# Designing a nanobody against a Tad2 family protein

The target is a Thoeris anti-defense Tad2 family protein from an uncultured Oscillibacter species.

Target sequence: MYIHEAVALAVKTGGYMTRPFFAEALHIEPTNLPERCILHAKGKAPCPRWQPGAEDLTADDWMVTKEEWT

Starting nanobody, numbered sequentially along the chain: QVQLQESGGGLEQAGDSLRLSCAASGLTSDDAAAGWFRQAPGKEREFVAYINLIDGYTYYTNSVKGRFTISRDNAKNTVYLQMNSLKPEDTAVYYCARLAIDPTDDGFRIDFYWGQGTQVTVSS

Here is the predicted structure of the unmutated complex.
Amino acid sequence: MYIHEAVALAVKTGGYMTRPFFAEALHIEPTNLPERCILHAKGKAPCPRWQPGAEDLTADDWMVTKEEWT
Amino acid sequence: QVQLQESGGGLEQAGDSLRLSCAASGLTSDDAAAGWFRQAPGKEREFVAYINLIDGYTYYTNSVKGRFTISRDNAKNTVYLQMNSLKPEDTAVYYCARLAIDPTDDGFRIDFYWGQGTQVTVSS
Repeated sequence: MYIHEAVALAVKTGGYMTRPFFAEALHIEPTNLPERCILHAKGKAPCPRWQPGAEDLTADDWMVTKEEWT
Repeated sequence: QVQLQESGGGLEQAGDSLRLSCAASGLTSDDAAAGWFRQAPGKEREFVAYINLIDGYTYYTNSVKGRFTISRDNAKNTVYLQMNSLKPEDTAVYYCARLAIDPTDDGFRIDFYWGQGTQVTVSS
């Protein structure tokens, strides 16, 4: 799915966004908090203010998961 | 900047084994995963295998399951692809890749780093 669809679904379901190329190592929590979109890596502290590139914003392989790691 | 160097490609016969290596050098970022992709002539680049560098979880495309094994040596900052029971269909240029979290002035970005590729040729 496209990123705008994945963001909408993740917010609606309380889920996370990821891509196949993230290799189950990364997922993104979209929020309206000051942290904005939070980048999660398994075993690491959350990284606030994920800064997407144009490729991230235009990709069509976004997915939504409810898996929590932290 | 991270630089990736593949090695270990070559000409093999069907049924043989080959081990590819991917050494990373340059600035350390928080590497989250590493993987191998391949591109056969006239085809798109396809996923082969990845390893989660945090917990060691591995995943393989169906056509290589049971034949290929991805592994790592953290001391050498190197990822390997052991390719057993090679088939002519495995003929391709093999690329290693790294998925990293890189800091910015006020946040974080996700970057992919690619090697130049190594040729693997399997004759029947």

All structures and binding outcomes here are computed predictions, and none has been measured in an assay.

## CDR3 and its neighboring loops

Design 1, F108E + I110M, is far inferior to the starting nanobody by the score, and no reliable complex is predicted. Originally, the binder's Phe108 lies against target Cys47 and Pro48, while Ile110 fits among target Phe22, Leu26, Leu39 and Trp50. A carboxylate probably suits such nonpolar surroundings poorly, although the methionine may also contribute. The starting nanobody remains the working design.

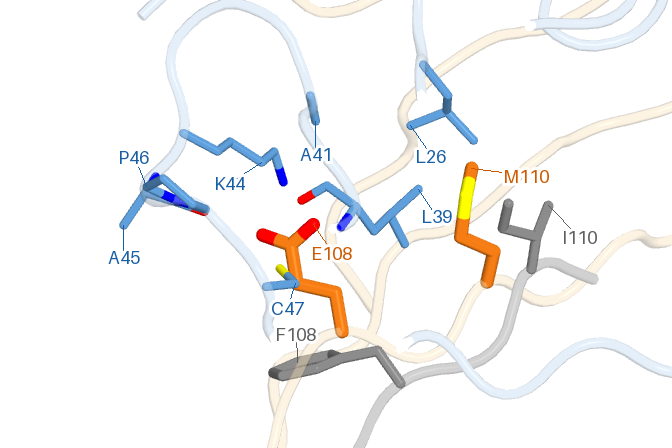
F108E + I110M, overlaid on the earlier pose near target Leu26, Leu39 and Cys47, with old side chains gray, new ones orange and target residues blue. These views use one predicted model apiece and draw its polar contacts as dashes; the description keeps to bonds found in a majority of the models.

Design 2, Y50W + G107S, is predicted to be neutral. In CDR2, Tyr50 rests on target Ala23, whereas the tryptophan contacts target Phe21 and hydrogen-bonds to its backbone. The binder's Ser107 reaches target Arg49, which glycine only grazed. Losses elsewhere, including the hydrogen bond from binder Thr104 to target Gln51, may offset these gains. Neither substitution is kept.

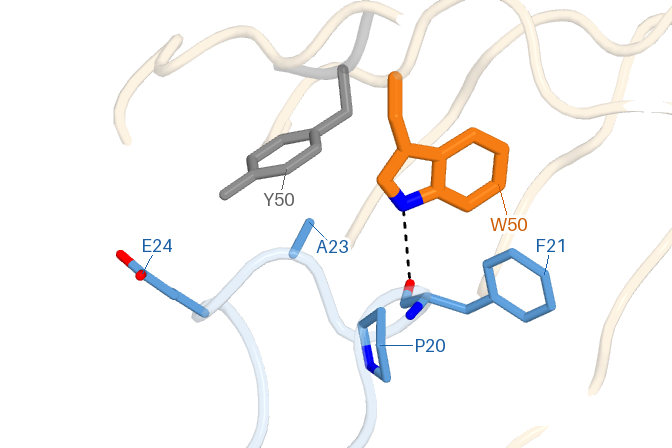
Y50W beside target Pro20, Phe21, Ala23 and Glu24.

With Y50R + F108L, design 3 is inferior by the score and has no dependable docking arrangement. Arginine brings a charge where the binder's tyrosine met target Ala23, and leucine offers target Cys47 and Pro48 less surface than phenylalanine. Losing either aromatic ring could be responsible.

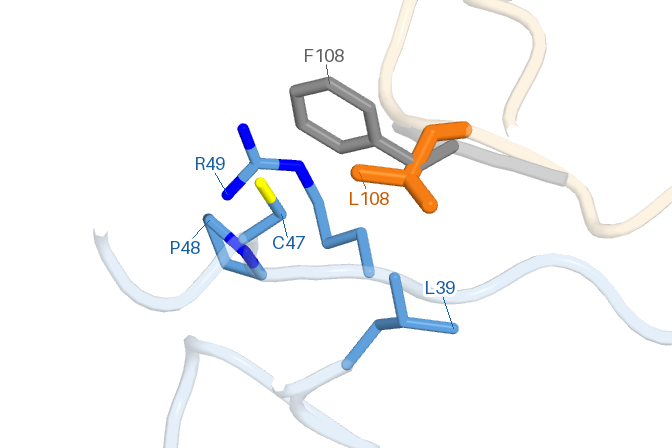
F108L near target Leu39, Cys47, Pro48 and Arg49.

Design 4 combines G107Q + I110L and is predicted to be strongly deleterious, with its placement on the target uncertain. Glutamine adds bulk where the binder's Gly107 skims target Pro48, Arg49 and Gln51. Leucine keeps position 110 hydrophobic but moves its branch point. The pair cannot tell us which change matters.

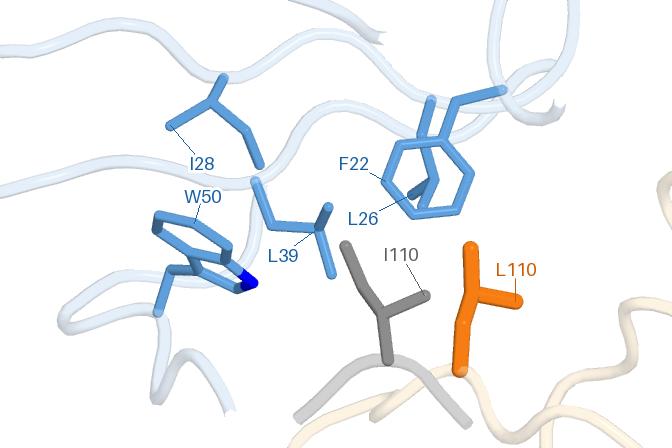
I110L among target Phe22, Leu26, Ile28, Leu39 and Trp50.

## Around target Lys44 and Leu26

In design 5, D30K + A32E is predicted to be neutral. The salt bridge from binder Asp30 to target Lys44 disappears, and Lys30 finds no lasting partner. However, binder Glu32 forms its own salt bridge to Lys44, replacing the alanine's contact with target Leu26. The acidic partner can apparently move within CDR1 at little cost. The working design is unchanged.

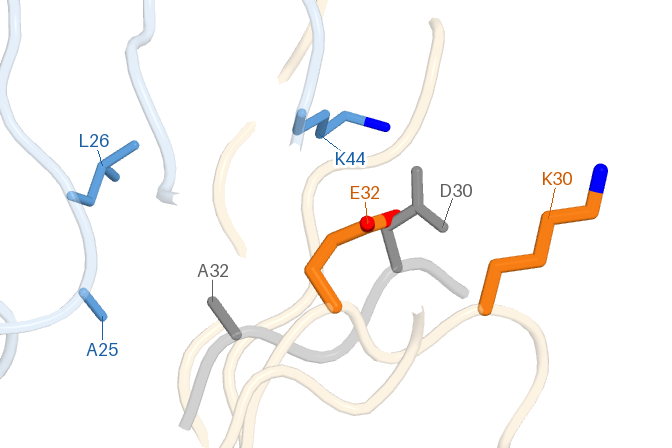
D30K + A32E near target Ala25, Leu26 and Lys44.

Design 6, A32E + I101H, is far inferior by the score and yields no convincing complex. Since A32E was tolerated in design 5, albeit with a different partner, suspicion falls on the histidine. The binder's Ile101 touches target Leu26 and Leu39, which would be expected to favor an aliphatic chain over a polar ring.

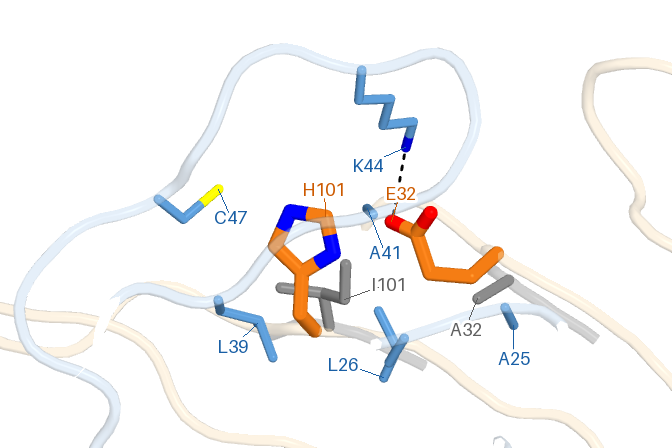
A32E + I101H near target Leu26, Leu39 and Lys44.

The score is essentially unchanged for design 7, I54W + F112M. The binder's Ile54 lies along target Ala41, Lys42 and Lys44, while tryptophan instead contacts target Gly43 and hydrogen-bonds to its backbone. Binder Met112 preserves the phenylalanine's contact with target Phe21. Both sites seem to accept another largely nonpolar residue, but neither substitution is carried forward.

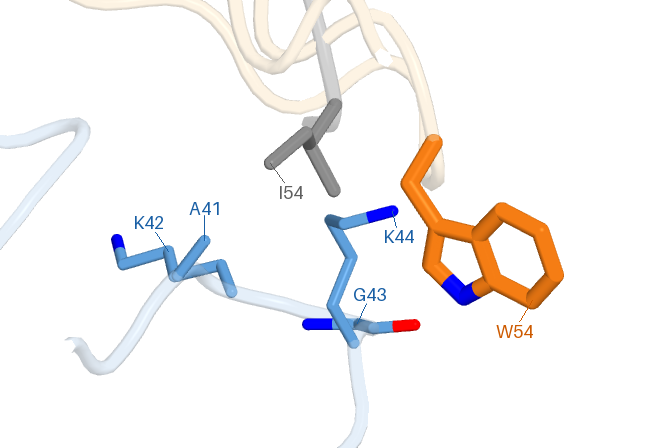
I54W beside target Ala41, Lys42, Gly43 and Lys44.

## CDR3 along the Pro48 loop and the hydrophobic patch

G107M + R109L, in design 8, is predicted to be deleterious and leaves the binding mode unresolved. The binder's Gly107 and Arg109 make only marginal contact around target Gln51, so lost contacts do not explain the result. An altered CDR3 conformation is one possibility.

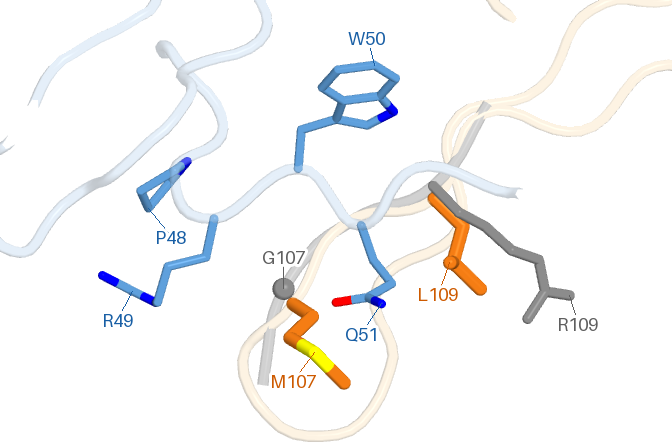
G107M + R109L beside target Pro48, Arg49, Trp50 and Gln51.

Design 9 carries F108E + F112S and is markedly inferior by the score, with no trustworthy complex. Two binder phenylalanines become polar at once, one facing target Cys47 and Pro48 and the other target Phe21. The result echoes design 1 and suggests that these surfaces need nonpolar cover.

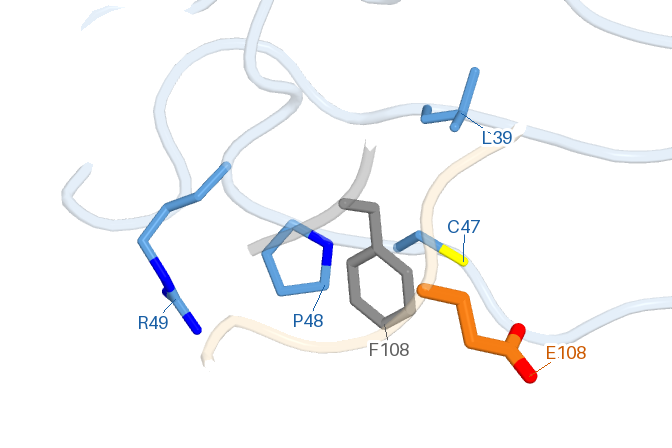
F108E, overlaid on the earlier pose, near target Leu39, Cys47, Pro48 and Arg49.

For design 10, D55L + I101Y, the predicted effect is strongly deleterious, and the nanobody cannot be placed reliably. Leucine cannot maintain the salt bridge from binder Asp55 to target Lys42. Tyrosine, meanwhile, may be too large for the space Ile101 occupies beside target Leu26 and Leu39.

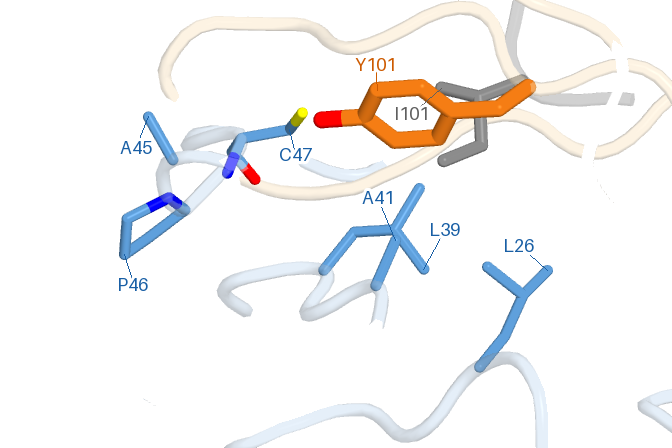
I101Y, overlaid on the earlier pose, near target Leu26, Leu39, Ala41 and Cys47.

Design 11, L99D + F112L, is far inferior by the score and lacks a well-defined complex. The binder's Leu99 sits against target Phe22 and Leu26, where burying an aspartate would cost hydration without supplying a countercharge. This seems the likelier cause, since binder position 112 tolerated a nonaromatic residue in design 7.

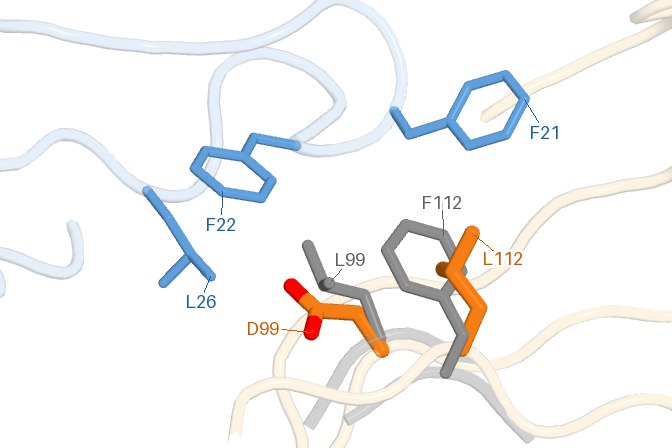
L99D + F112L, overlaid on the earlier pose, beside target Phe21, Phe22 and Leu26.

Design 12 introduces D30E + G107L, which is predicted to be deleterious. Binder Glu30 keeps the salt bridge to target Lys44, though not the aspartate's close packing. Binder Leu107 now contacts target Gln51, and Arg109 hydrogen-bonds to that glutamine while Thr104 loses contact with it. The larger side chain may rearrange CDR3 unfavorably, so a new contact need not be a net gain.

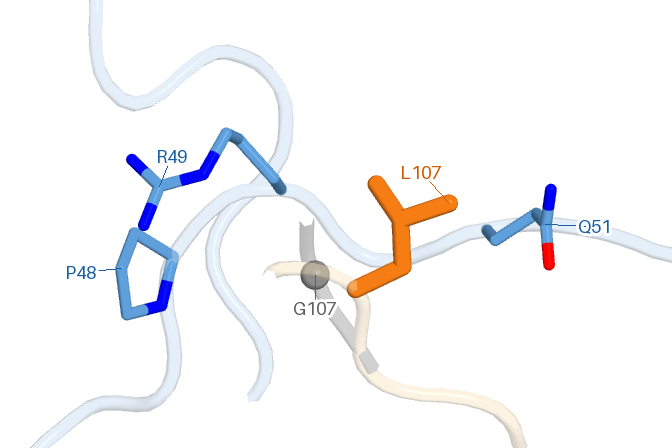
G107L beside target Pro48, Arg49 and Gln51.

With L99P + I101T, design 13 is greatly inferior by the score, and its docking is uncertain. Both original binder side chains contact target Leu26. Proline constrains the backbone and threonine is smaller and more polar than isoleucine, so loop shape and hydrophobic packing may both suffer.

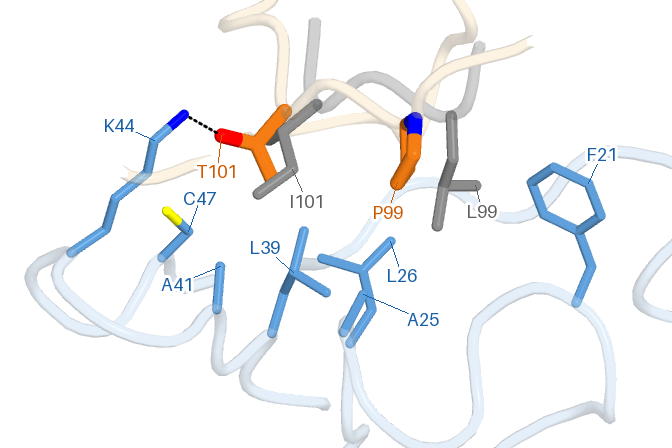
L99P + I101T near target Phe21, Leu26 and Leu39.

The pair D55Y + I101F makes design 14 far inferior by the score, again without a credible complex. Phenylalanine is nonpolar, but its flat ring may fit target Leu26 and Leu39 less well than isoleucine does. As in design 10, the binder also gives up its acidic partner for target Lys42, so the two effects remain entangled.

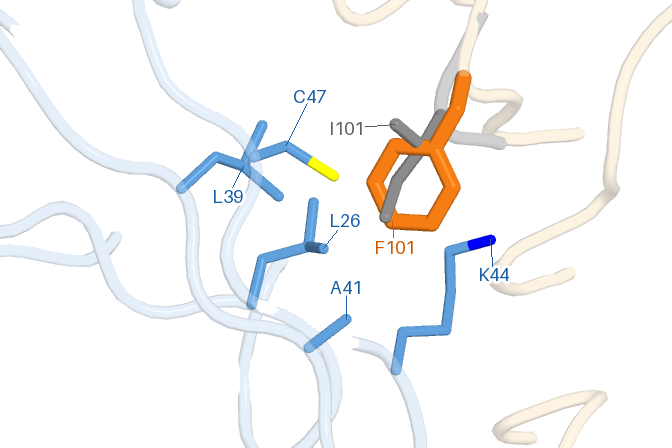
I101F near target Leu26, Leu39, Ala41 and Cys47.

In design 15, L99M + G107W is predicted to be deleterious, and no clear binding mode emerges. Methionine preserves the nonpolar character of Leu99, which faces target Phe22 and Leu26. Tryptophan is the more drastic change, and every design so far with a residue larger than serine at binder position 107 has scored lower.

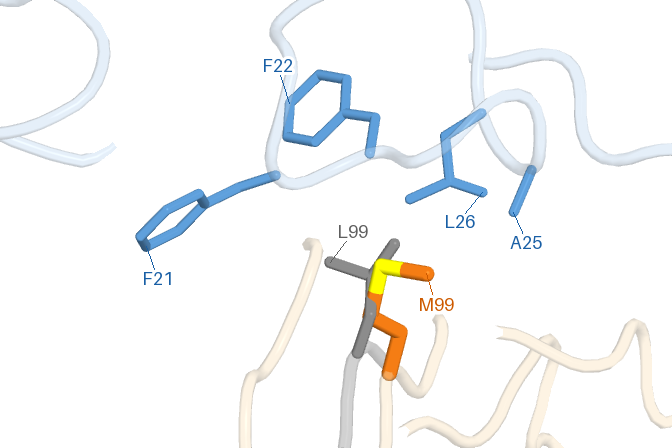
L99M beside target Phe21, Phe22, Ala25 and Leu26.

Design 16, D106S + F108L, is predicted to be strongly deleterious and gives no reliable structure for the complex. Serine cannot reproduce the salt bridge from binder Asp106 to target Arg49, and leucine removes the ring against target Cys47 and Pro48. Both original residues also hydrogen-bond through their backbones, Asp106 to Arg49 and Phe108 to the backbone of target Arg49 and Gln51. Their side chains may help hold that pairing in register.

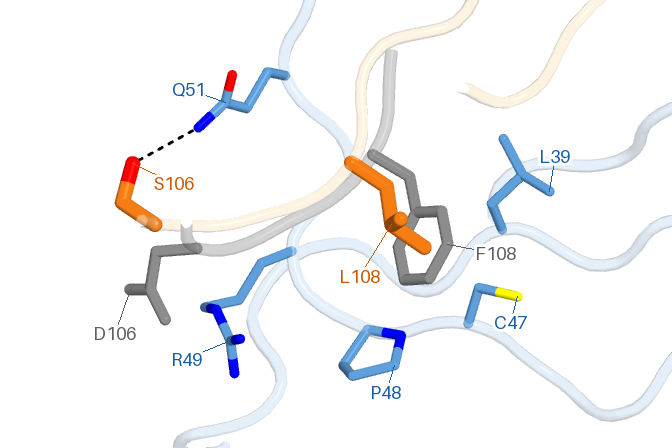
D106S + F108L beside target Cys47, Pro48, Arg49 and Gln51.

## The Phe22 surface and the Lys42 loop

Design 17, I110L + F112Y, is superior by the score. Binder Leu110 retains the isoleucine's contacts with target Phe22, Leu26, Leu39 and Trp50. Where Phe112 touched only target Phe21, Tyr112 also reaches Phe22, Glu55 and Asp56, and hydrogen-bonds to Arg19 and Asp56. Its hydroxyl plausibly explains the gain by engaging the polar rim of the hydrophobic patch, although neither substitution is tested alone.

Elsewhere, binder Asn52 gains a hydrogen bond to the backbone of target Lys42 while Asp55 loses its salt bridge there, which suggests that bridge is dispensable. The tolerance of Leu110 also points toward G107Q as the problem in design 4. Design 17 becomes the working design.

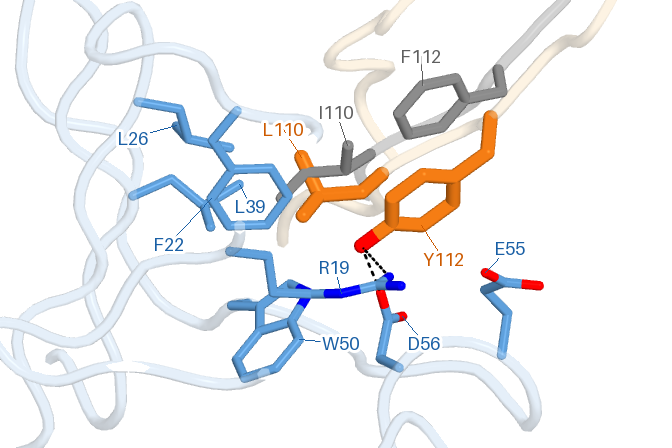
I110L + F112Y among target Arg19, Phe22, Leu26, Trp50, Glu55 and Asp56.

Design 18 adds Y50N + L110A and is inferior to the working design by the score. The binder's Tyr50 now spans target Phe21, Phe22 and Ala23 and hydrogen-bonds to the Phe21 backbone, but asparagine keeps only the Ala23 contact. Binder Ala110 scarcely reaches the hydrophobic cluster that leucine filled. The Asp55 salt bridge returns, yet apparently cannot repay the lost packing, and both substitutions are dropped.

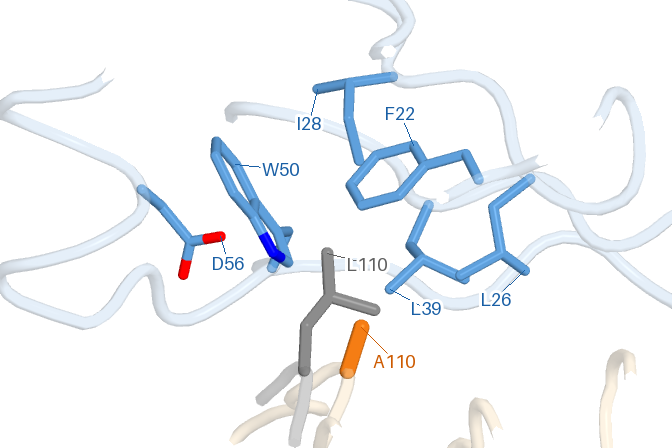
L110A among target Phe22, Leu26, Leu39 and Trp50.

In design 19, A33V + I54Y is predicted to be strongly beneficial relative to design 17. Binder Val33 settles against target Ala25, which alanine only brushed. Tyr54 keeps the isoleucine's contacts with target Gly43 and Lys44 and adds a hydrogen bond to the Lys42 backbone. Nearby, binder Asp31 forms a salt bridge with target Lys44 and Tyr59 meets target Ala25 and Lys42, while Leu110 loses contact with target Trp50. CDR1 and CDR2 seem to seat more closely, though the credit cannot be divided between the substitutions. Both are kept.

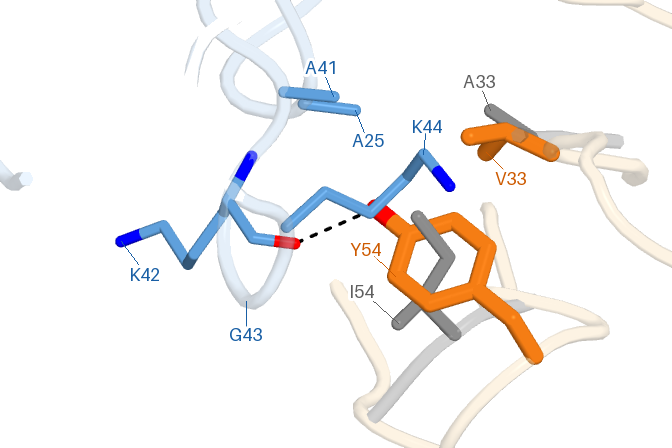
A33V + I54Y beside target Ala25, Lys42, Gly43 and Lys44.

## What the target wants from a binder

The best design is design 19, carrying A33V + I54Y + I110L + F112Y. It is far superior to the starting nanobody by the score, and its interface is predicted with confidence.

Final sequence: QVQLQESGGGLEQAGDSLRLSCAASGLTSDDAVAGWFRQAPGKEREFVAYINLYDGYTYYTNSVKGRFTISRDNAKNTVYLQMNSLKPEDTAVYYCARLAIDPTDDGFRLDYYWGQGTQVTVSS

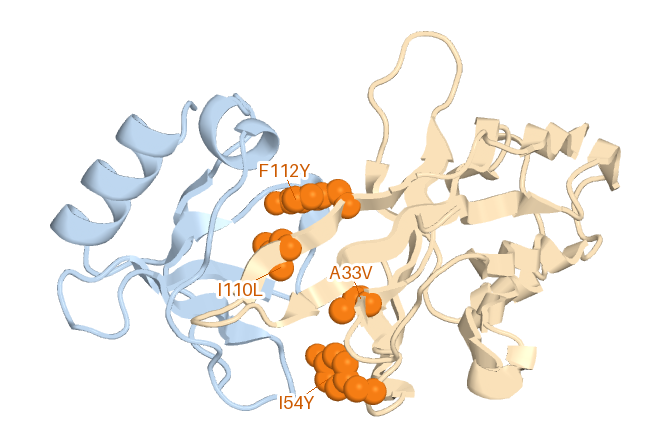
The final complex, with the target pale blue, the binder pale orange and the substituted side chains as orange spheres.

The predictions favor aliphatic side chains against target Phe22, Leu26 and Leu39: leucine at binder position 99, isoleucine at 101, and leucine or isoleucine at 110. Target Phe21 is covered by Tyr112 and by framework Phe37 and Trp114, with the tyrosine also bonding to target Arg19 and Asp56. Along the target's Pro48 loop, they favor keeping Phe108 and its backbone pairing, together with Thr104, Asp106 and a small residue at 107.

In the other loops, the predictions favor an aromatic residue at binder position 50, valine at 33 against target Ala25, and tyrosine at 54 beside the Lys42 backbone. An acidic CDR1 residue can pair with target Lys44 from more than one position.

The changes to avoid are charge at binder positions 99 and 108, rings or polar groups at 101, bulk at 107 and truncation at 110. Because every substitution was tested in a pair, each of these preferences remains an inference.